# Mutating a nanobody against an ArsR family transcriptional regulator

The target is an ArsR family transcriptional regulator from Rathayibacter, or possibly one domain of it: MSEYVRPANLTEALDRAIDVLGNRVKVAALLALQEGGATGTELAARLGVSQVLVRYHLVALERLGILTVEPPRSEVDVRRRYFHVDRSALACLVDALNVVLSNTSTEMLPIGGASRTSGLGRADRPAR

The starting binder is a nanobody: QVQLQESGGGLVQPGGSLRLSCAASGDTSNVFSVGWYRQAPGHQRELVAVKIVGSSPRYTESVKGRFTISRDNARKMVYLQMNSLKPEDTAVYYCNAEGFSDDDDNFEAYSYWGQGTQVTVSS

Computed backbone of the complex, before any changes:
């Protein structure tokens, strides 16, 4: 039985965005981390999910570059690490979904160009 | 630390069935992934089935619809039910688990392997 099918028209960036933003635990963790860094134990308690489940998703997000850890993994003899959102990486992930909004082949005006014209209030919004 | 021991391999006719078992010992509370791999003579070890916590099982294309991975946490067992066996399924089958280190919030992932069990499909 096939549980996972990757349609041929998905880019790696789009597939990654679906993996992250289509998963309830990953999204809930990202929302909780908007207020500041947290340990896996703190997030498990806040989200009401098991520690092993939250740990798996935190490491998955870290491996994708969406989260960073403090102290960094290069530091040894660490008892506990706090996870933080890399806002730039998360914004790129969200921007990958913008191809779903486009129904034209407008190759002359990339989405990124619109973001450089916005002020502070639209810095993380996708261009239309 | 997790130790894995496979059993249930053997010789079976084409079209037959086998159930492989993998007994886990040690601290399995932080195991987030269990799976089965196989290695046929002259080939690299390949994924057969994997079950990650919170997700549906995944299978390599050649075994979809014929093999089913399952896990019994109470008995610390992982199973691979193999139906409609074919000669190309002949291989050594390895149990695999991935788990996190201790729960002091410096969790790192580790991989554990069994010794393998031979499955031979031949008329």
């Amino acid at each position: 039985m096939s549980e996972y099918v990757r349609p041929a028209n998905l880019t790696e960036a789009l597939d990654r965005a679906i993996d992250v933003l289509g998963n309830r635990v990953k999204v809930a963790a990202l929302l909780a981390l908007q207020e500041g860094g947290a340990t896996g134990t703190e997030l498990a308690a806040r989200l009401g999910v098991s520690q092993v489940l939250v740990r798996y998703h935190l490491v998955a997000l870290e491996r994708l570059g969406i989260l960073t850890v403090e102290p960094p993994r290069s530091e040894v003899d660490v008892r506990r690490r706090y996870f933080h959102v890399d806002r730039s990486a998360l914004a790129c992930l969200v921007d990958a979904l913008n191809v779903v909004l486009s129904n034209t082949s407008t190759e002359m005006l990339p989405i990124g160009g619109a973001s450089r014209t916005s002020g502070l209030g639209r810095a993380d919004r996708p261009a239309r | 630390q997790v130790q894995l021991q496979e059993s249930g391999g053997g010789l079976v006719q084409p079209g037959g069935s086998l159930r492989l078992s993998c007994a886990a010992s040690g601290d399995t509370s932080n195991v987030f992934s269990v799976g089965w791999y196989r290695q046929a003579p002259g080939h690299q070890r390949e994924l057969v089935a994997v079950k990650i916590v919170g997700s549906s099982p995944r299978y390599t294309e050649s075994v979809k619809g014929r093999f089913t991975i399952s896990r019994d946490n109470a008995r610390k067992m992982v199973y691979l039910q193999m139906n409609s066996l074919k000669p190309e399924d002949t291989a050594v089958y390895y149990c695999n688990a991935e788990g996190f280190s201790d729960d002091d919030d410096n969790f790192e992932a580790y991989s554990y392997w069994g010794q393998g069990t031979q499955v031979t499909v031949s008329s």

All structures and binding effects here are computed, and none has been checked by experiment. Numbering is sequential along each chain and follows no antibody scheme. Residues belong to the binder unless identified as the target's.

The starting design rests against a target helix. Phe32 in CDR1, Ile52 and Val53 in CDR2, and Phe100 in CDR3 gather around target Tyr56, while Asn30 hydrogen-bonds to target Arg55. Further along CDR3, Asp105 and Asn106 pair their backbone with a target loop carrying Arg79, Arg80 and Arg81, and Phe107 lies between the helix and target Phe83. Each trial mutates the best design so far, called the parent sequence.

1. F100R replaces a ring that lies against target Arg55, Tyr56 and Val59. For this variant, predicted binding deteriorates sharply. No reliable pose emerges, plausibly because arginine gives up aromatic packing and brings positive charge beside target Arg55.

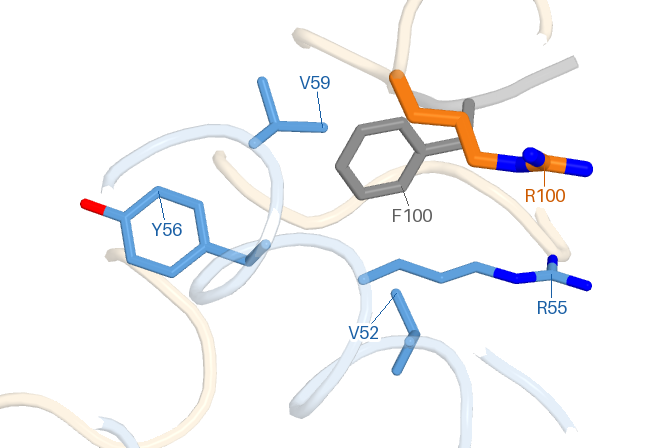
F100R overlaid on the parent pose near target Arg55, Tyr56 and Val59, with the old side chain gray, the new one orange and target residues blue. Here and below, any dashes link polar atoms that lie close in one sampled model; the text counts only contacts that most of the models share.

2. F100I changes the same ring, while N106P replaces a residue hydrogen-bonded to target Val78, Arg79 and Arg81. The result is predicted to bind more loosely than the parent sequence. Its placement is uncertain. Proline lacks the amide hydrogen used in backbone pairing, and isoleucine may cover the helix less well, so either could be responsible.

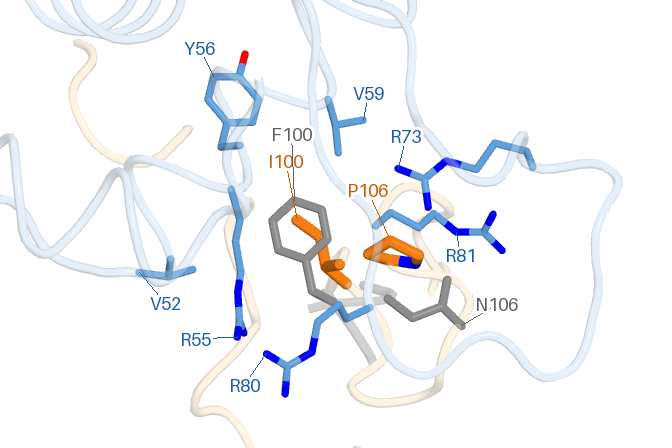
F100I and N106P overlaid on the parent pose near target Tyr56, Val59 and Arg81.

3. N106P now accompanies F107N, which replaces the ring touching target Arg55, Leu58, Val59 and Phe83. I'd call the pair a loser for predicted binding. There is no dependable structure to consult, but lost nonpolar packing and disturbed backbone pairing are both plausible causes.

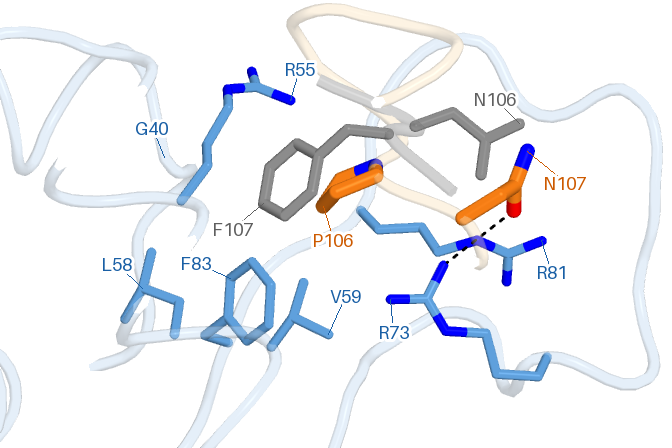
N106P and F107N beside target Leu58, Arg81 and Phe83.

4. V53D alters a contact with target Leu53 and Tyr56, and N106D turns the loop-binding amide into a carboxylate. Think of this as a large downgrade to modeled binding. The nanobody finds no convincing position, perhaps because a charge is costly to bury where valine meets the helix.

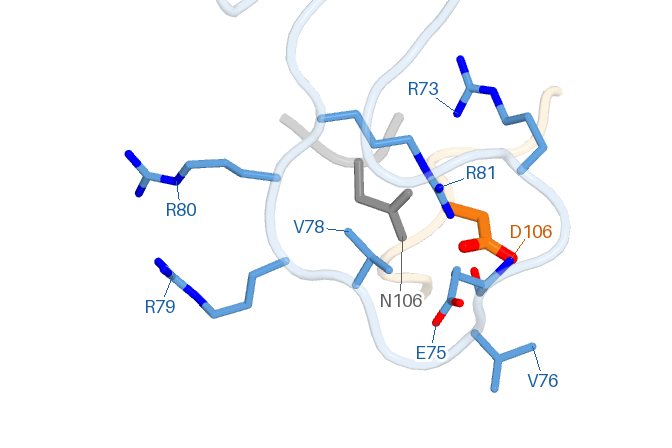
N106D overlaid on the parent pose near target Val78, Arg79 and Arg81.

5. V53T and N106D revisit those helix and loop contacts. For this variant, binding is expected to deteriorate, and the pose is again unresolved. The loss is milder than in trial 4, suggesting that position 53 tolerates neutral, valine-shaped threonine better than aspartate. The effect of N106D alone remains unknown.

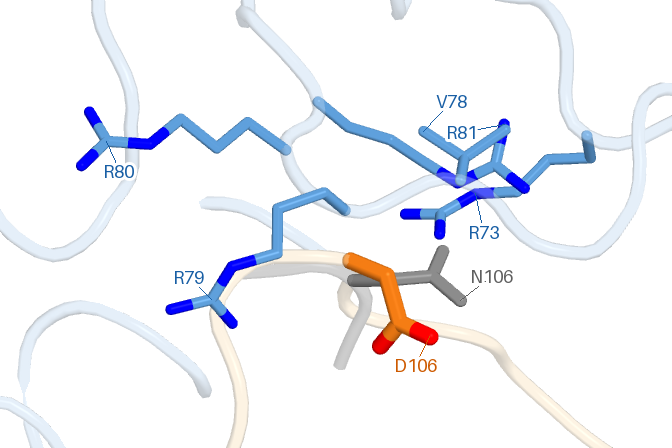
N106D beside target Arg73, Arg79 and Arg81.

6. I52V shortens a side chain touching target Tyr56, and D103G removes one that only grazes target Gln51 and Arg55. The resulting binder is predicted to be about as tight as the parent sequence, which is retained. Val52 still reaches target Tyr56 and Gly103 brushes target Arg55, so little seems to be lost.

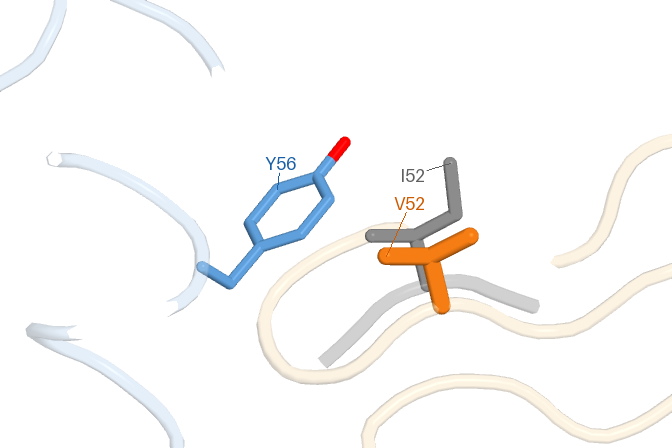
I52V beside target Tyr56.

7. D105E lengthens a residue that hydrogen-bonds to target Thr39 and Thr41 and rests on target Arg80. I'd call D105E a loser in the predictions. No trustworthy pose results. Because the charge is conserved, the likely problem is reach: an extra methylene could carry the carboxylate past its partners.

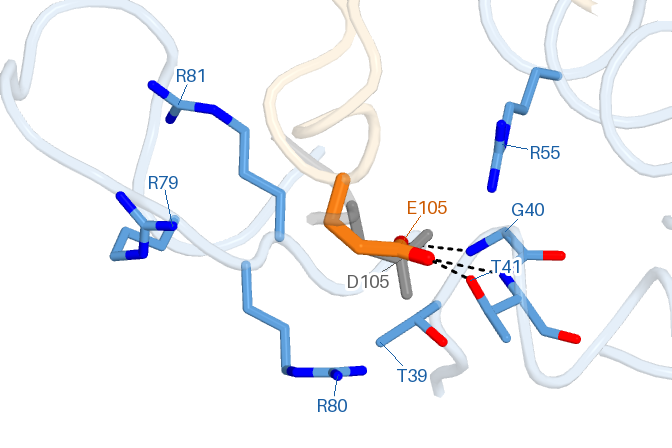
D105E beside target Thr39, Gly40 and Thr41.

8. F32N removes a ring from target Tyr56, while N106F puts one at the position bonded to target Val78, Arg79 and Arg81. Think of the pair as a severe downgrade to predicted binding. The complex is poorly defined, and the cause could be lost helix packing, crowding at the loop, or both.

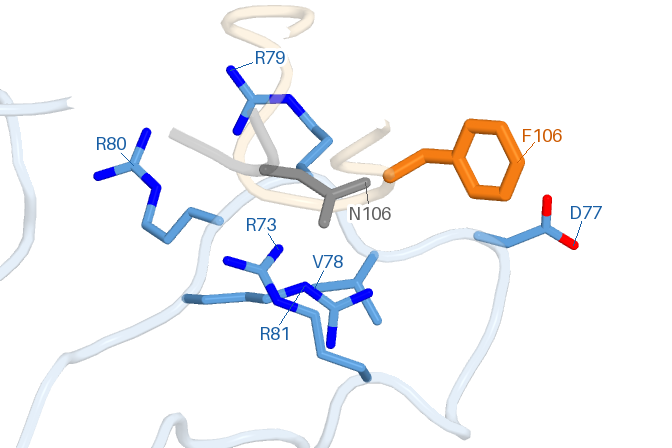
N106F overlaid on the parent pose near target Val78, Arg79 and Arg81.

9. V31D charges a residue in glancing contact with target Val52, and F107Y adds a hydroxyl to the ring beside target Leu58 and Phe83. For this variant, computed binding falls steeply, leaving no clear pose. Either new polar group may be hard to accommodate against nonpolar neighbors.

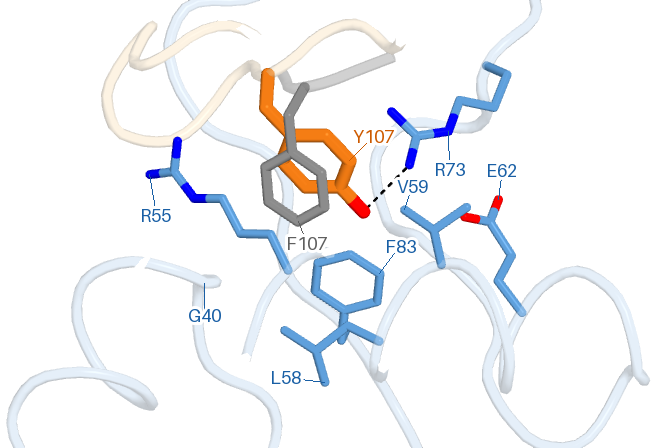
F107Y beside target Leu58, Val59, Glu62 and Phe83.

10. D104Y replaces an aspartate resting on target Arg79, and N106S shortens the asparagine bonded to the same loop. This pair is predicted to bind far more tightly than the parent sequence, and both mutations carry forward. The pose shifts. Tyr104 lies against target Gly40, Thr41, Gln51 and Arg55 and hydrogen-bonds to the backbone of that glutamine, while Ser106 keeps the backbone pairing with target Arg79. Phe32 gains target Val59, Ile52 moves from target Tyr56 to Ala60, and the Gly54 backbone bonds to target Lys26. Asn30 releases target Arg55, and Val53 leaves target Leu53. Broader tyrosine packing and an easier fit for serine could each contribute.

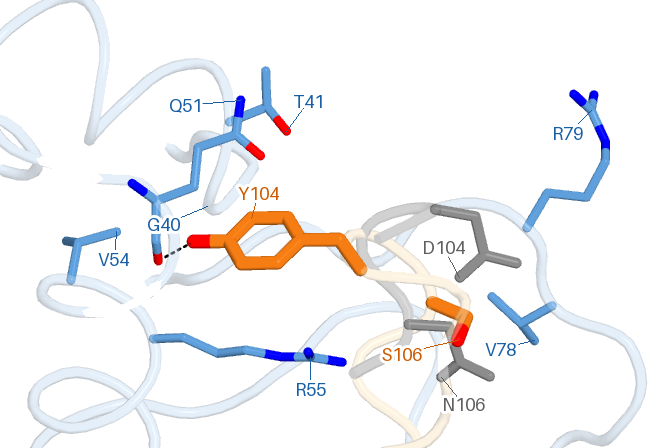
D104Y and N106S beside target Thr41, Gln51, Arg55 and Arg79.

11. D105W replaces the aspartate that now bonds to target Thr41, touches target Arg80 and pairs with the backbone of target Arg81. I'd call it a heavy loser for modeled binding. No credible pose remains. As with glutamate, the result suggests a site suited to a short hydrogen-bond acceptor.

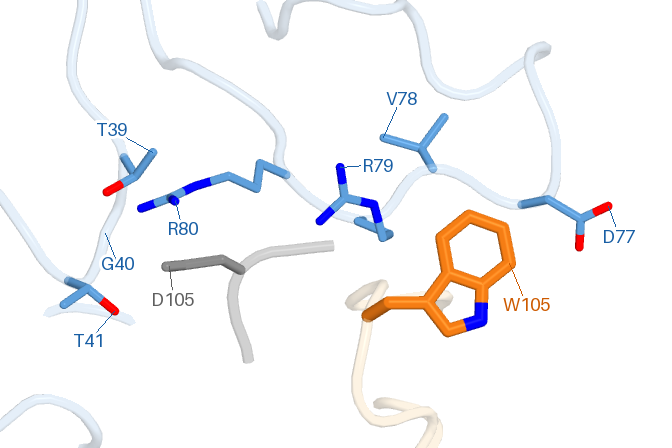
D105W overlaid on the parent pose near target Thr39, Thr41 and Arg80.

12. V53T adds polarity against target Tyr56, while D105W again replaces the partner of target Thr41. Think of these as a major downgrade to expected binding. The arrangement is uncertain, and since D105W alone suffices for a large loss, little can be inferred about Thr53.

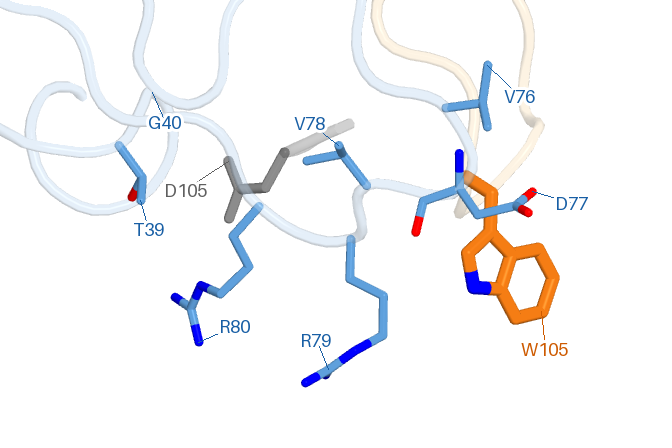
D105W overlaid on the parent pose near target Thr39, Gly40 and Arg79.

13. V31I enlarges a residue that now just skims target Tyr56. For this variant, predicted binding persists essentially unchanged, and the parent sequence stays. Ile31 makes the same marginal contact, consistent with a position at the rim of the interface.

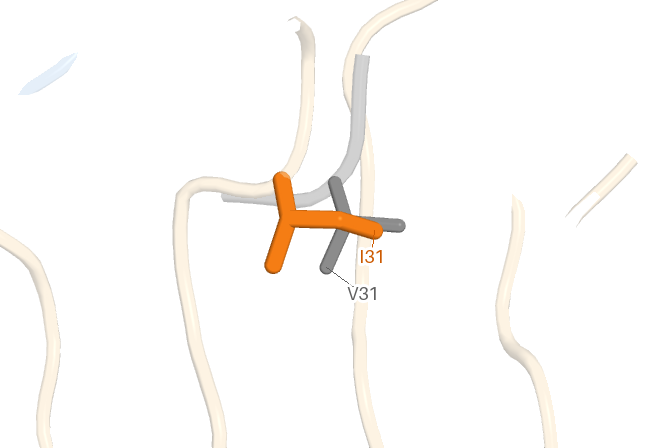
V31I, with no target residue close enough to be drawn.

14. E108D shortens a side chain that forms a salt bridge with target Arg81. The resulting binder is computed to be tighter than the parent sequence and replaces it. Asp108 bridges both target Arg73 and Arg81, suggesting that the shorter chain positions its charge better. Elsewhere, Asp105 gains a bond to the backbone of target Gly40, and Lys64 no longer sits near the like charge of target Arg6.

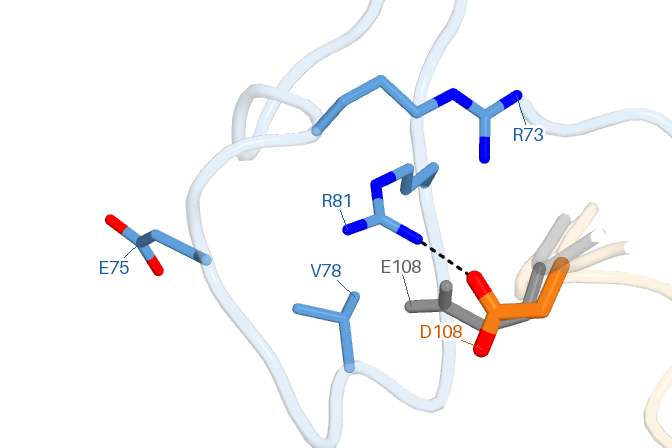
E108D beside target Arg73 and Arg81.

15. Y104N removes the ring against target Gly40, Thr41, Gln51 and Arg55, and F107T removes the one against target Gly40, Arg55, Leu58 and Phe83. I'd call the pair a winner for predicted binding, and both are kept. Asn104 rests on target Arg79. Thr107 still touches target Arg55 and Phe83, and adds a side-chain hydrogen bond to its backbone bond with target Arg73. The pose shifts, restoring the starting contacts of Asn30, Ile52 and Val53 and dropping those that Phe32, Ile52 and Gly54 gain in trial 10. The new bond and restored contacts may outweigh the lost rings, though neither mutation is isolated.

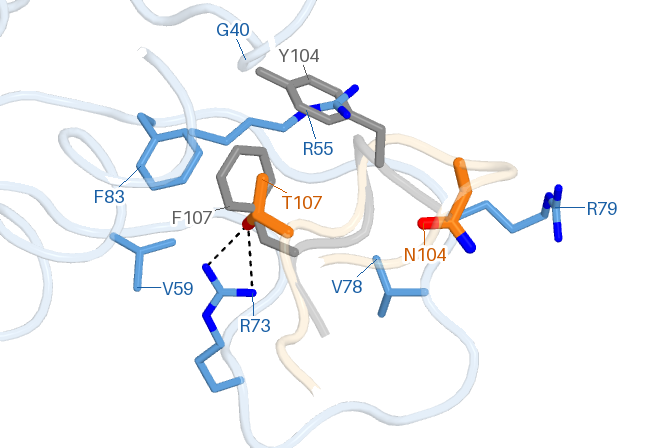
Y104N and F107T beside target Arg55, Arg73, Arg79 and Phe83.

16. N104Y returns tyrosine to the position touching target Arg79, and T107N replaces the threonine bonded to target Arg73. Think of this as a large downgrade to computed binding. Tyr104 stays on target Arg79 and makes a backbone bond to target Arg55, without recovering its earlier packing. Asn107 keeps only target Phe83, and Ser106 stops packing against target Arg79. Losing the bonds to target Arg73 is a likely contributor.

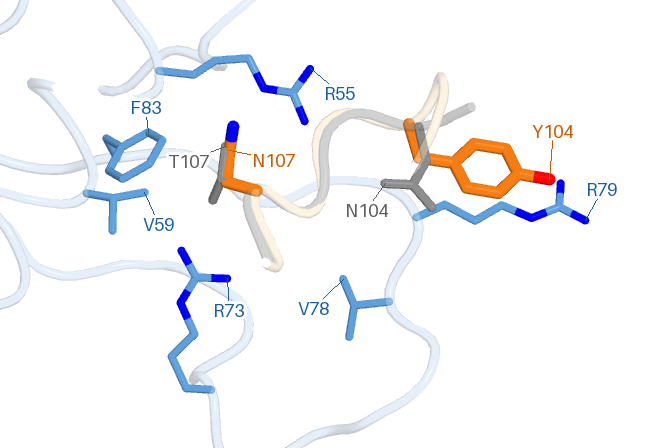
N104Y and T107N beside target Arg55, Arg73, Arg79 and Phe83.

17. T107I alone changes the residue that touches target Arg55 and Phe83 and bonds to target Arg73. For this variant, predicted binding deteriorates greatly. Ile107 preserves the packing and the backbone bond but has no hydroxyl, which points to threonine's side-chain bond as important. Phenylalanine may partly compensate for lacking that bond through wider packing.

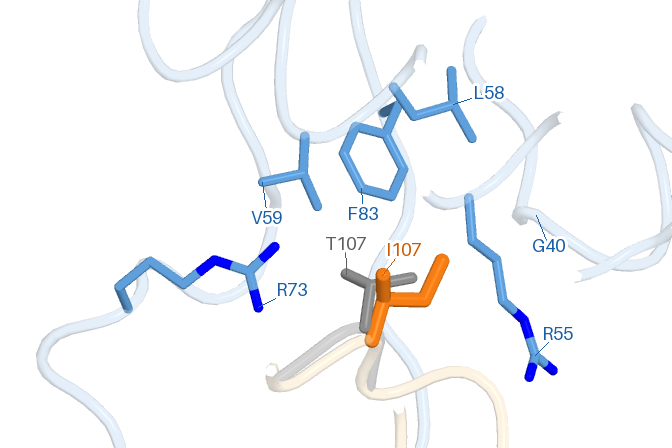
T107I beside target Arg55, Arg73 and Phe83.

The best design overall comes from trial 15 and carries D104N, N106S, F107T and E108D: QVQLQESGGGLVQPGGSLRLSCAASGDTSNVFSVGWYRQAPGHQRELVAVKIVGSSPRYTESVKGRFTISRDNARKMVYLQMNSLKPEDTAVYYCNAEGFSDDNDSTDAYSYWGQGTQVTVSS

It is predicted to bind far better than the starting design, with a confidently modeled interface in which Asp105 also forms a salt bridge with target Arg55.

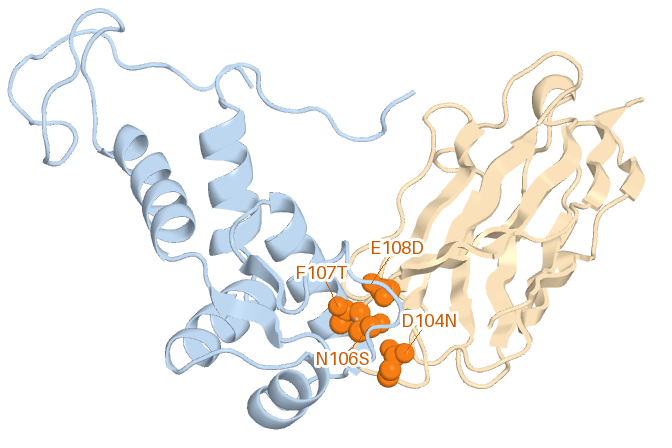
The final complex, with the target pale blue, the binder pale orange and side chains that differ from the start as orange spheres.

Against this target, the predictions favor nonpolar packing on the helix and short polar side chains along the arginine-rich loop. Phe32, Val53 and Phe100 remain around target Tyr56, with isoleucine or valine at position 52. Asp105 suits target Thr39 and Thr41, Thr107 offers a hydroxyl to target Arg73, and Asp108 spans target Arg73 and Arg81. Ser106 preserves backbone pairing and Asn104 rests on the loop, although neither is tested alone. Peripheral positions 31 and 103 tolerate isoleucine and glycine, respectively. The predictions disfavor arginine at 100, larger residues at 105 and loss of the Thr107 hydroxyl. With less certainty, because the mutations come in pairs, they also argue against aspartate at 53 and proline, aspartate or phenylalanine at 106.